A binder for this site on a bacterial aspartyl protease had to cover a chemically mixed surface, where aromatic and aliphatic side chains lay among charged residues and exposed backbone. Burying nonpolar groups is generally favorable, but a polar group stripped of its water needs a new partner.

Target sequence: MDDVGLLRTTIEVQNWELRGPRRELREALVDTGSEYTWIPRRVLEELEIVAQRLQSFEVADGRHIERHIGYALIRVAGMEAPDLVVFAEPGDMTLLGAHSLEGLNLKLDPIRRELIPAGPVITASA

Starting minibinder, 66 residues: SEERRRLAARVRELLRQFAELAERSPEAAQYFQIARNQFRRSNGDIELYRILIGFIEHLLEKYSRQ

The predicted pose of the binder on its target:
Amino acid sequence: MDDVGLLRTTIEVQNWELRGPRRELREALVDTGSEYTWIPRRVLEELEIVAQRLQSFEVADGRHIERHIGYALIRVAGMEAPDLVVFAEPGDMTLLGAHSLEGLNLKLDPIRRELIPAGPVITASA
Amino acid sequence: SEERRRLAARVRELLRQFAELAERSPEAAQYFQIARNQFRRSNGDIELYRILIGFIEHLLEKYSRQ
């Protein structure tokens, strides 16, 4: 039973500073349990996205791994914004994480099972 | 730090300017919400503030011409 209960989406990744080509990644897993978006390192390197710092992550089996992070322009569901991305190694998943979803003001449509713009945020105080 | 406060103040000023444009088109309104969310999520990170400033400046330029 593959992908039962999973949501996958297409994302586009681009270098924020240089712009240049976009790379399309089909089947990125929407994973609100992951803070950051994970993109294959080769893709980020081909886009000339610079690794900024090394960060430690805890994976599901309790191990700690280290990966670089950087910044990219992420396009999802017709909207785009810069965000943090993790340089994923071979064997890591391509993930669309919570930081990107919130930053792109996206929500899951539970009926259609797709990402849509969340609309205006209404707050009583700033 | 003084740098963080300066960048946050710049973001707030840019958001204030963009708010006026956001009332004029649904697409601009969507990007206004994106920019606000980006500011909240940046939580004092100096590099994210710098990137966000550039992003909002780009949005202001784009939607001021329309």

Every structure and effect described here came from computational prediction, and none was measured. Each variant was made from the incumbent, the best design up to that point, and compared with it. All changes were in the binder.

The first variant carried p.Arg36Pro, in helix 2, where the arginine only grazed target Val121. Its predicted association with the target was disfavored relative to the incumbent. Pro36 made no lasting contact, and although some contacts appeared elsewhere, binder Tyr31 lost its hold on target Glu80. Proline lacks a backbone NH and probably disturbed the helix.

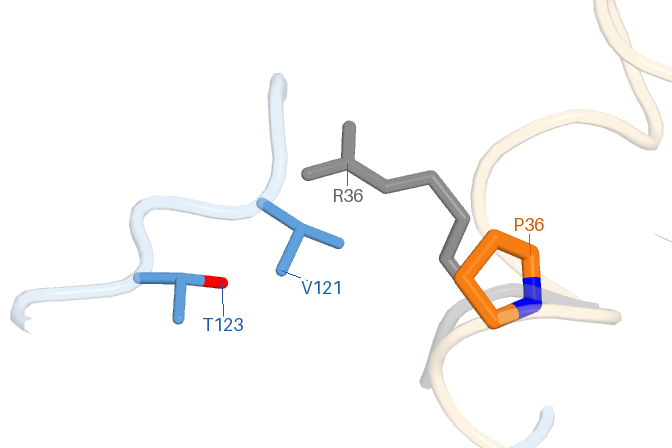
The p.Arg36Pro change near target Val121 and Thr123, with the old side chain gray, the new one orange and target residues blue. Each close-up shows one of several predicted models, with close polar atoms joined by dashes; the text counts only contacts that most of the models share.

In p.Gln30Ile + p.Ile34Val + p.Phe55Val, the original helix 2 residues both lay against target Met79, with Gln30 also reaching target Pro117 and Ile34 target Leu104. Phe55, in helix 3, rested on target Trp16, Ala81 and Pro82. The changes were predicted to make the binder bind far worse. No reliable bound arrangement emerged. The smaller valines may have left gaps, but no single change could be blamed.

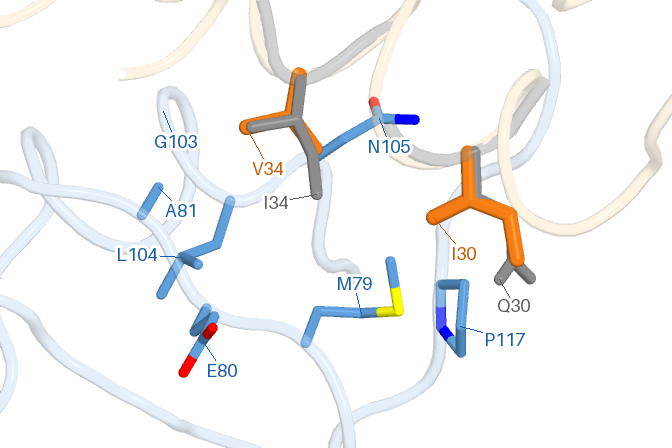
The p.Ile34Val and p.Gln30Ile changes, overlaid on the incumbent's pose near target Met79, Leu104 and Pro117.

The change p.Phe55Arg altered only the ring lying on target Trp16, Ala81 and Pro82. With it introduced, predicted affinity fell steeply, and the binder could not be placed with confidence. A flexible, charged side chain was probably a poor match for this nonpolar patch.

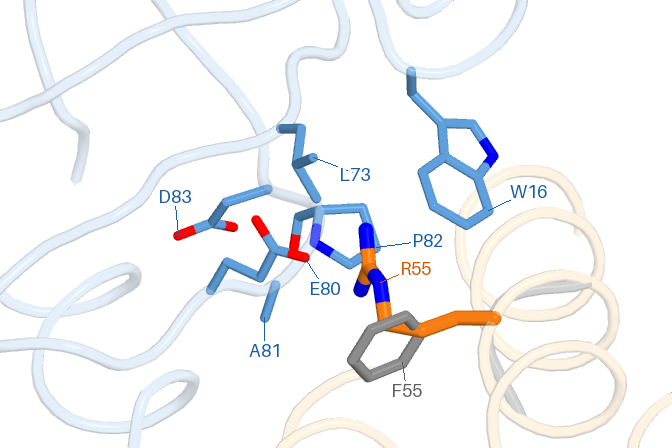
The p.Phe55Arg change, overlaid on the incumbent's pose near target Trp16, Ala81 and Pro82.

With p.Arg36Lys, the arginine brushing target Val121 gave way to another cation. This left the modelled binder about as sticky as before, and the starting design stayed. Lys36 skimmed target Val121 and Thr123, suggesting a peripheral position where either helix-compatible cation would serve.

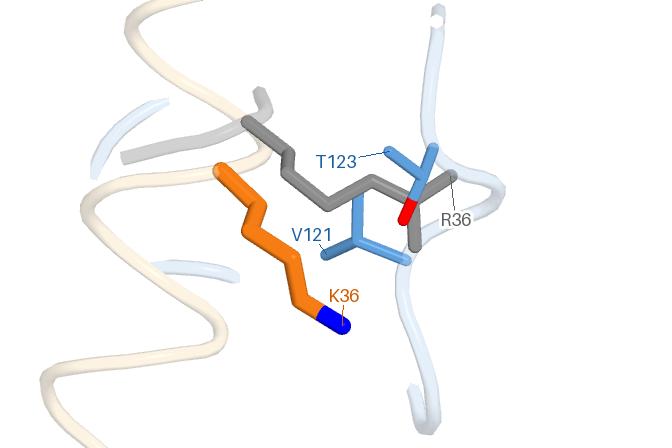
The p.Arg36Lys change near target Val121 and Thr123.

Next came p.Gln30Met + p.Asn37His + p.Phe55Leu. Besides the packing residues Gln30 and Phe55, it replaced Asn37 of helix 2, which hydrogen-bonded to the target's Glu102 backbone and to its Asn105. Computed affinity decreased greatly against the incumbent. Without a trustworthy pose, lost aromatic packing could not be separated from altered hydrogen bonding as a cause.

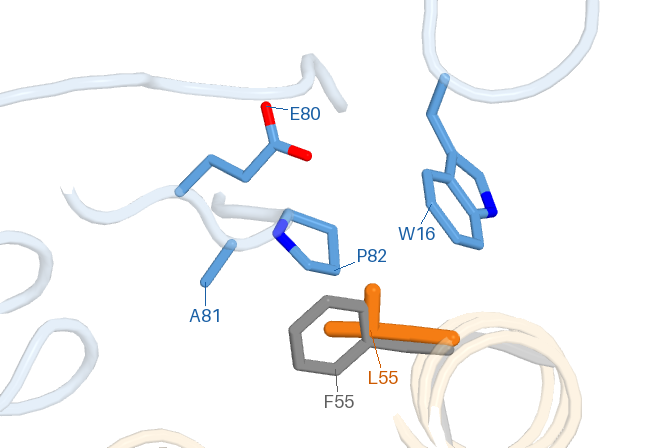
The p.Phe55Leu change, overlaid on the incumbent's pose near target Trp16, Ala81 and Pro82.

The variant p.Ile34His + p.Asn37His + p.Arg40His ran along helix 2. Ile34 had covered target Met79 and Leu104, Asn37 had bonded to target Glu102 and Asn105, and Arg40 had no regular partner. Predicted association was strongly disfavored, and the binding geometry was uncertain. A polar imidazole at the nonpolar site of Ile34 was one plausible contributor.

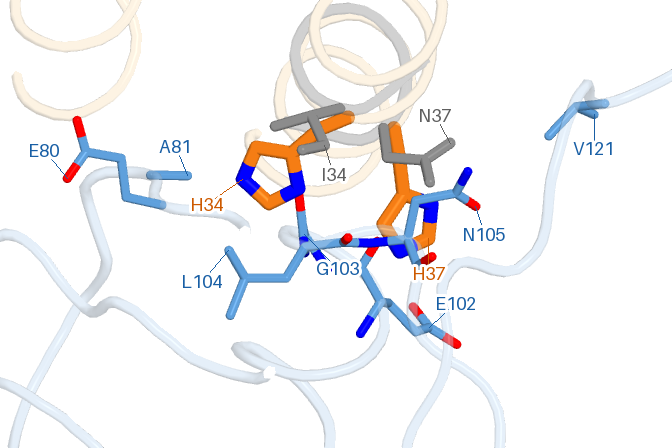
The p.Ile34His and p.Asn37His changes, overlaid on the incumbent's pose near target Glu102, Leu104 and Asn105.

In helix 3, p.His58Arg replaced a histidine that had no persistent contact with the target. It made the binder bind better in the prediction, and this variant became the incumbent. Arg58 lay against target Trp16 and hydrogen-bonded to its backbone. The longer reach of arginine apparently outweighed any repulsion from nearby target Arg19.

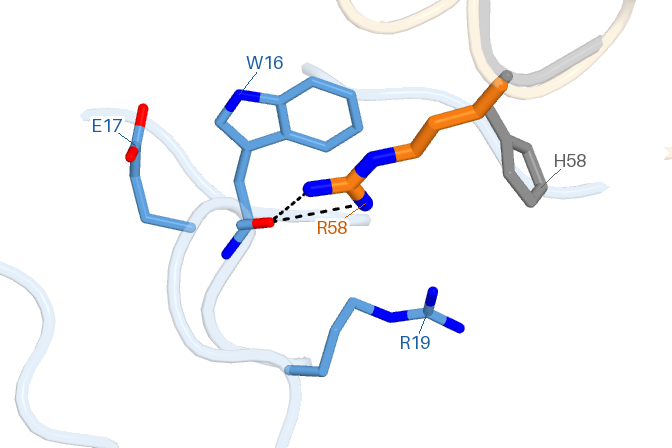
The p.His58Arg change near target Trp16, Glu17 and Arg19.

The change p.Phe55Ile put a branched aliphatic residue in place of the ring over target Trp16, Ala81 and Pro82. Expected affinity fell sharply, with no dependable pose. Hydrophobicity alone seemed insufficient here, perhaps because isoleucine lacks the reach and flat face of phenylalanine.

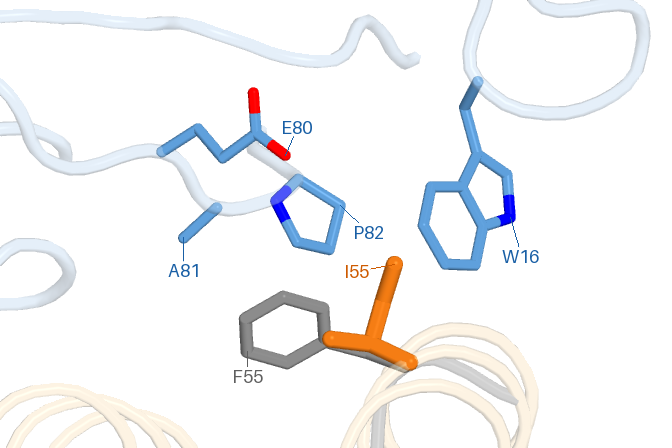
The p.Phe55Ile change, overlaid on the incumbent's pose near target Trp16, Ala81 and Pro82.

In p.Tyr31Phe + p.Asn37His + p.Phe55Trp, the hydrogen-bonding Asn37 and the Phe55 ring changed along with Tyr31 of helix 2, which leaned on target Met79 and Glu80 and bonded to the latter's backbone. Together they rendered the modelled binder less sticky. Phe31 kept only the packing on target Glu80. His37 engaged target Glu102 and Gly103, while Trp55 traded target Trp16 for Leu73 and bonded to target Glu80. Losing the tyrosine hydroxyl may have cost more than these gains returned, though no variant tested that alone.

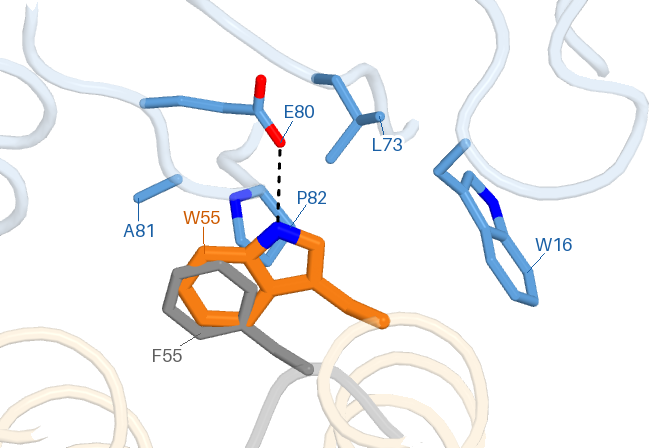
The p.Phe55Trp change near target Trp16, Leu73, Glu80, Ala81 and Pro82.

The change p.Arg40Asn replaced a helix 2 arginine that, in the current incumbent, formed a salt bridge with target Glu102. Predicted affinity decreased. Asn40 found no stable partner, and binder Gln38 lost its bond to the backbone of target Gly103. A short, neutral amide presumably could neither reach the glutamate nor complement its charge.

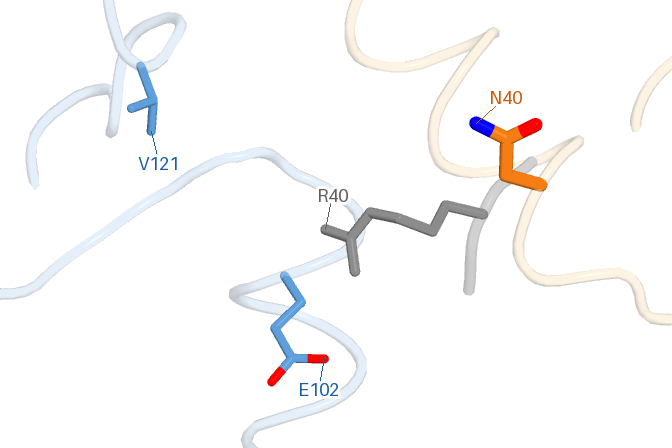
The p.Arg40Asn change near target Glu102 and Val121.

One position along, p.Arg41Leu replaced an arginine that pressed against target His99 and Glu102 and formed a salt bridge with the latter. Computed association was favored over the incumbent, and the change was kept alongside Arg58. Leu41 retained the packing without the salt bridge. With binder Arg40 available to pair with the glutamate, leucine may have covered this surface at a lower cost in desolvation and side-chain freedom.

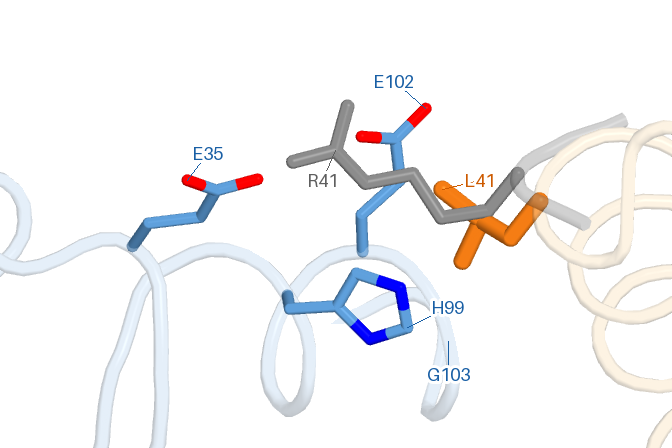
The p.Arg41Leu change near target Glu35, His99 and Glu102.

In p.Glu23Lys + p.Pro26Arg + p.Gln38Val, Glu23 of helix 1 had just reached target Ala124. In helix 2, Pro26 had stood clear of the interface, and Gln38 had bonded to the target backbone at Pro82 and Gly103. The combination was predicted to bind better and became the incumbent. Lys23 settled against target Ala124 and Val38 against target Pro82, while Arg26 stayed unengaged. Binder Ile34 gained target Ala81 and binder Asp45 bonded to target Tyr71, though binder Phe55 and Arg58 no longer rested on target Trp16. A modest reseating of the helices might explain the gain, but no change could be credited individually.

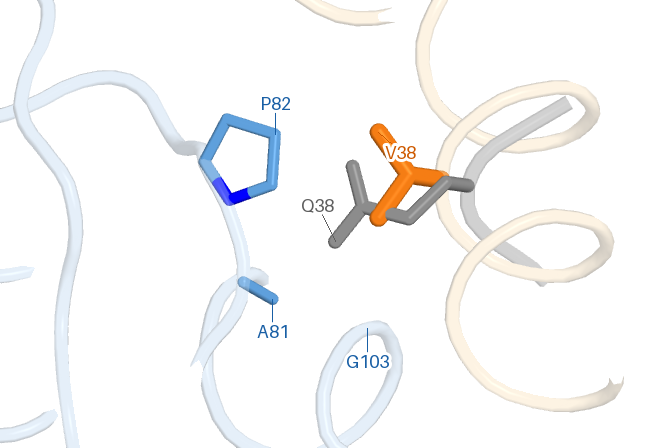
The p.Gln38Val change near target Ala81, Pro82 and Gly103.

The variant p.Asn37Ser + p.Leu48Asn + p.Ile51Ser followed. Asn37 had bonded to the target's Glu102 backbone and touched its Gly103. In helix 3, Leu48 and Ile51 had covered target Tyr71, with Ile51 also meeting target Trp16 and Pro82. Predicted affinity fell heavily, and no convincing complex formed in the model. The polar replacements probably covered the aromatic patch poorly, although the shorter residue 37 could also have mattered.

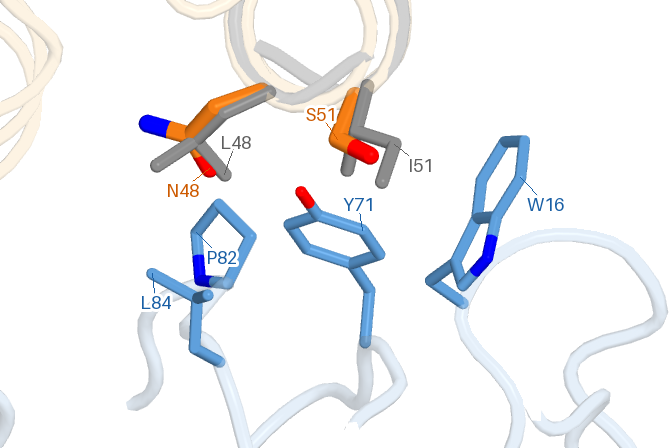
The p.Leu48Asn and p.Ile51Ser changes, overlaid on the incumbent's pose near target Trp16, Tyr71 and Pro82.

In p.Ala29Gln + p.Tyr31Glu + p.Asp45Thr, Ala29 of helix 2 had skirted target Val121 through Thr123, Tyr31 had held target Met79 and Glu80, and the loop residue Asp45 had bonded to target Tyr71. These changes rendered the binder less sticky in the prediction. Gln29 and Thr45 made only glancing contacts, and Glu31 made none that lasted. Exchanging a ring for a negative charge beside target Glu80 was a likely cost, as was the missing loop hydrogen bond.

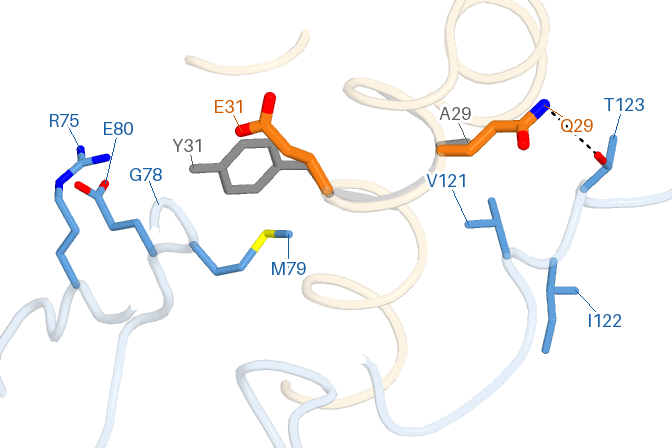
The p.Tyr31Glu and p.Ala29Gln changes near target Met79, Glu80 and Val121.

With p.Tyr31Met + p.Asn37Thr + p.Phe55His, the partners of target Glu80 and Glu102 changed together with Phe55, which now lay on target Leu73, Glu80, Ala81 and Pro82. Modelled affinity decreased by a wide margin, and the pose was too uncertain to interpret. The result fitted the sensitivity of position 55 without isolating it.

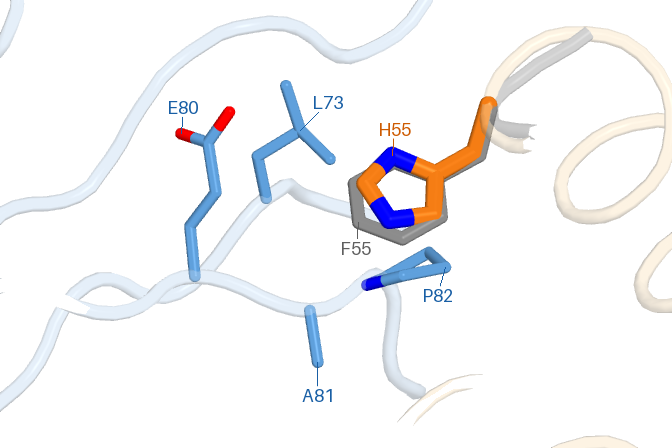
The p.Phe55His change, overlaid on the incumbent's pose near target Leu73, Glu80, Ala81 and Pro82.

The change p.Ile46Leu affected a helix 3 residue with no sustained target contact. Predicted association was on par with the incumbent, which was retained. Leu46 also stayed off the target, so this exchange of isomers probably left the interface undisturbed.

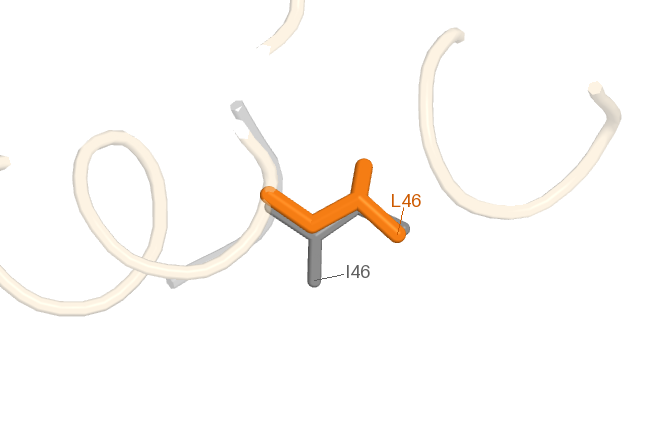
The p.Ile46Leu change, with no target residue close enough to draw.

In helix 1, p.Arg4Glu reversed the charge of a residue that did not engage the target. The variant was predicted to bind about the same and was not adopted. Glu4 likewise had no partner and was presumably too distant for its charge to matter.

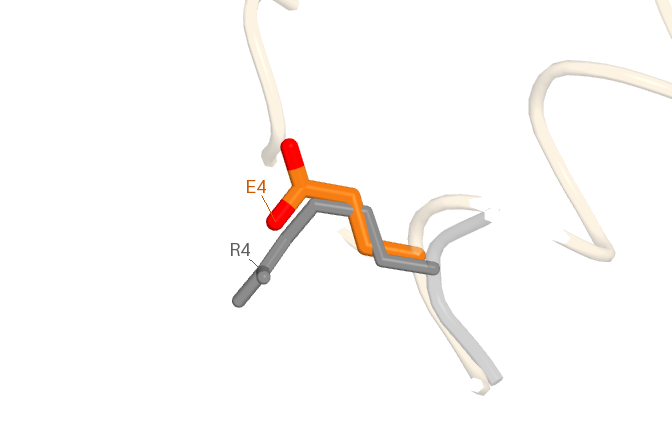
The p.Arg4Glu change, with no target residue within drawing range.

The variant p.Ala29Gly + p.Arg36Leu + p.Asp45Leu replaced two residues in light contact around target Ile122, along with the aspartate bonded to target Tyr71. With these introduced, computed affinity fell. None of the new residues kept a regular target contact. Leucine could not supply the loop's hydrogen bond, and glycine may have loosened helix 2, but their shares were unresolved.

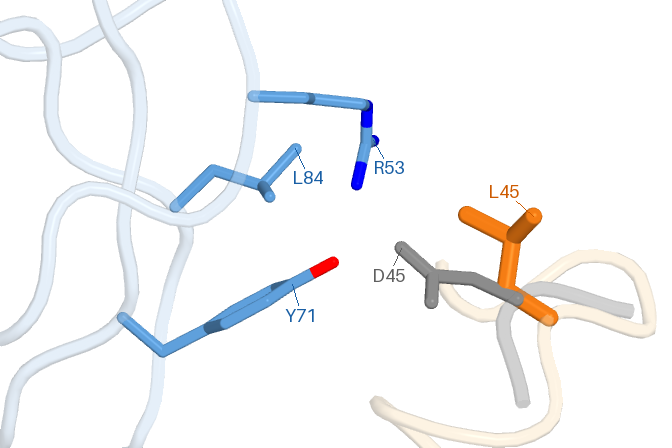
The p.Asp45Leu change near target Arg53, Tyr71 and Leu84.

The best design overall carried p.Glu23Lys + p.Pro26Arg + p.Gln38Val + p.Arg41Leu + p.His58Arg. It had a confidently modelled interface and was predicted to bind far better than the start.

Final sequence: SEERRRLAARVRELLRQFAELAKRSREAAQYFQIARNVFRLSNGDIELYRILIGFIERLLEKYSRQ

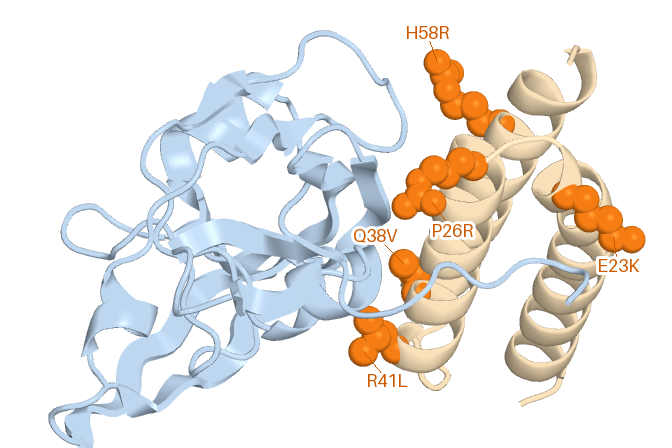
The whole final complex, with the target pale blue, the binder pale orange and side chains that differ from the start as orange spheres.

The predictions favored a largely nonpolar face on binder helices 2 and 3, supported by well-placed polar groups. Position 55 gave the clearest preference, for phenylalanine over the patch around target Ala81 and Pro82. Combined changes suggested, less directly, keeping aliphatic Ile34 against target Met79 and Leu104, and Leu48 and Ile51 against target Tyr71. Similar evidence supported Tyr31 and Asn37 as partners for the target backbone, and Asp45 as a partner for target Tyr71.

Around target Glu102, the predictions favored a long cation at binder position 40 and leucine at 41. Arginine was preferred to histidine at 58, although it ended up against target Arg19, a contact that did not readily explain its benefit. Binder Lys23, Arg26 and Val38 were favored only as a set, and the changes tried at positions 4 and 46 made little difference. The predictions argued against proline in the middle of helix 2, removing the Arg40 salt bridge, replacing Phe55, and combinations that put small or polar side chains into the nonpolar face.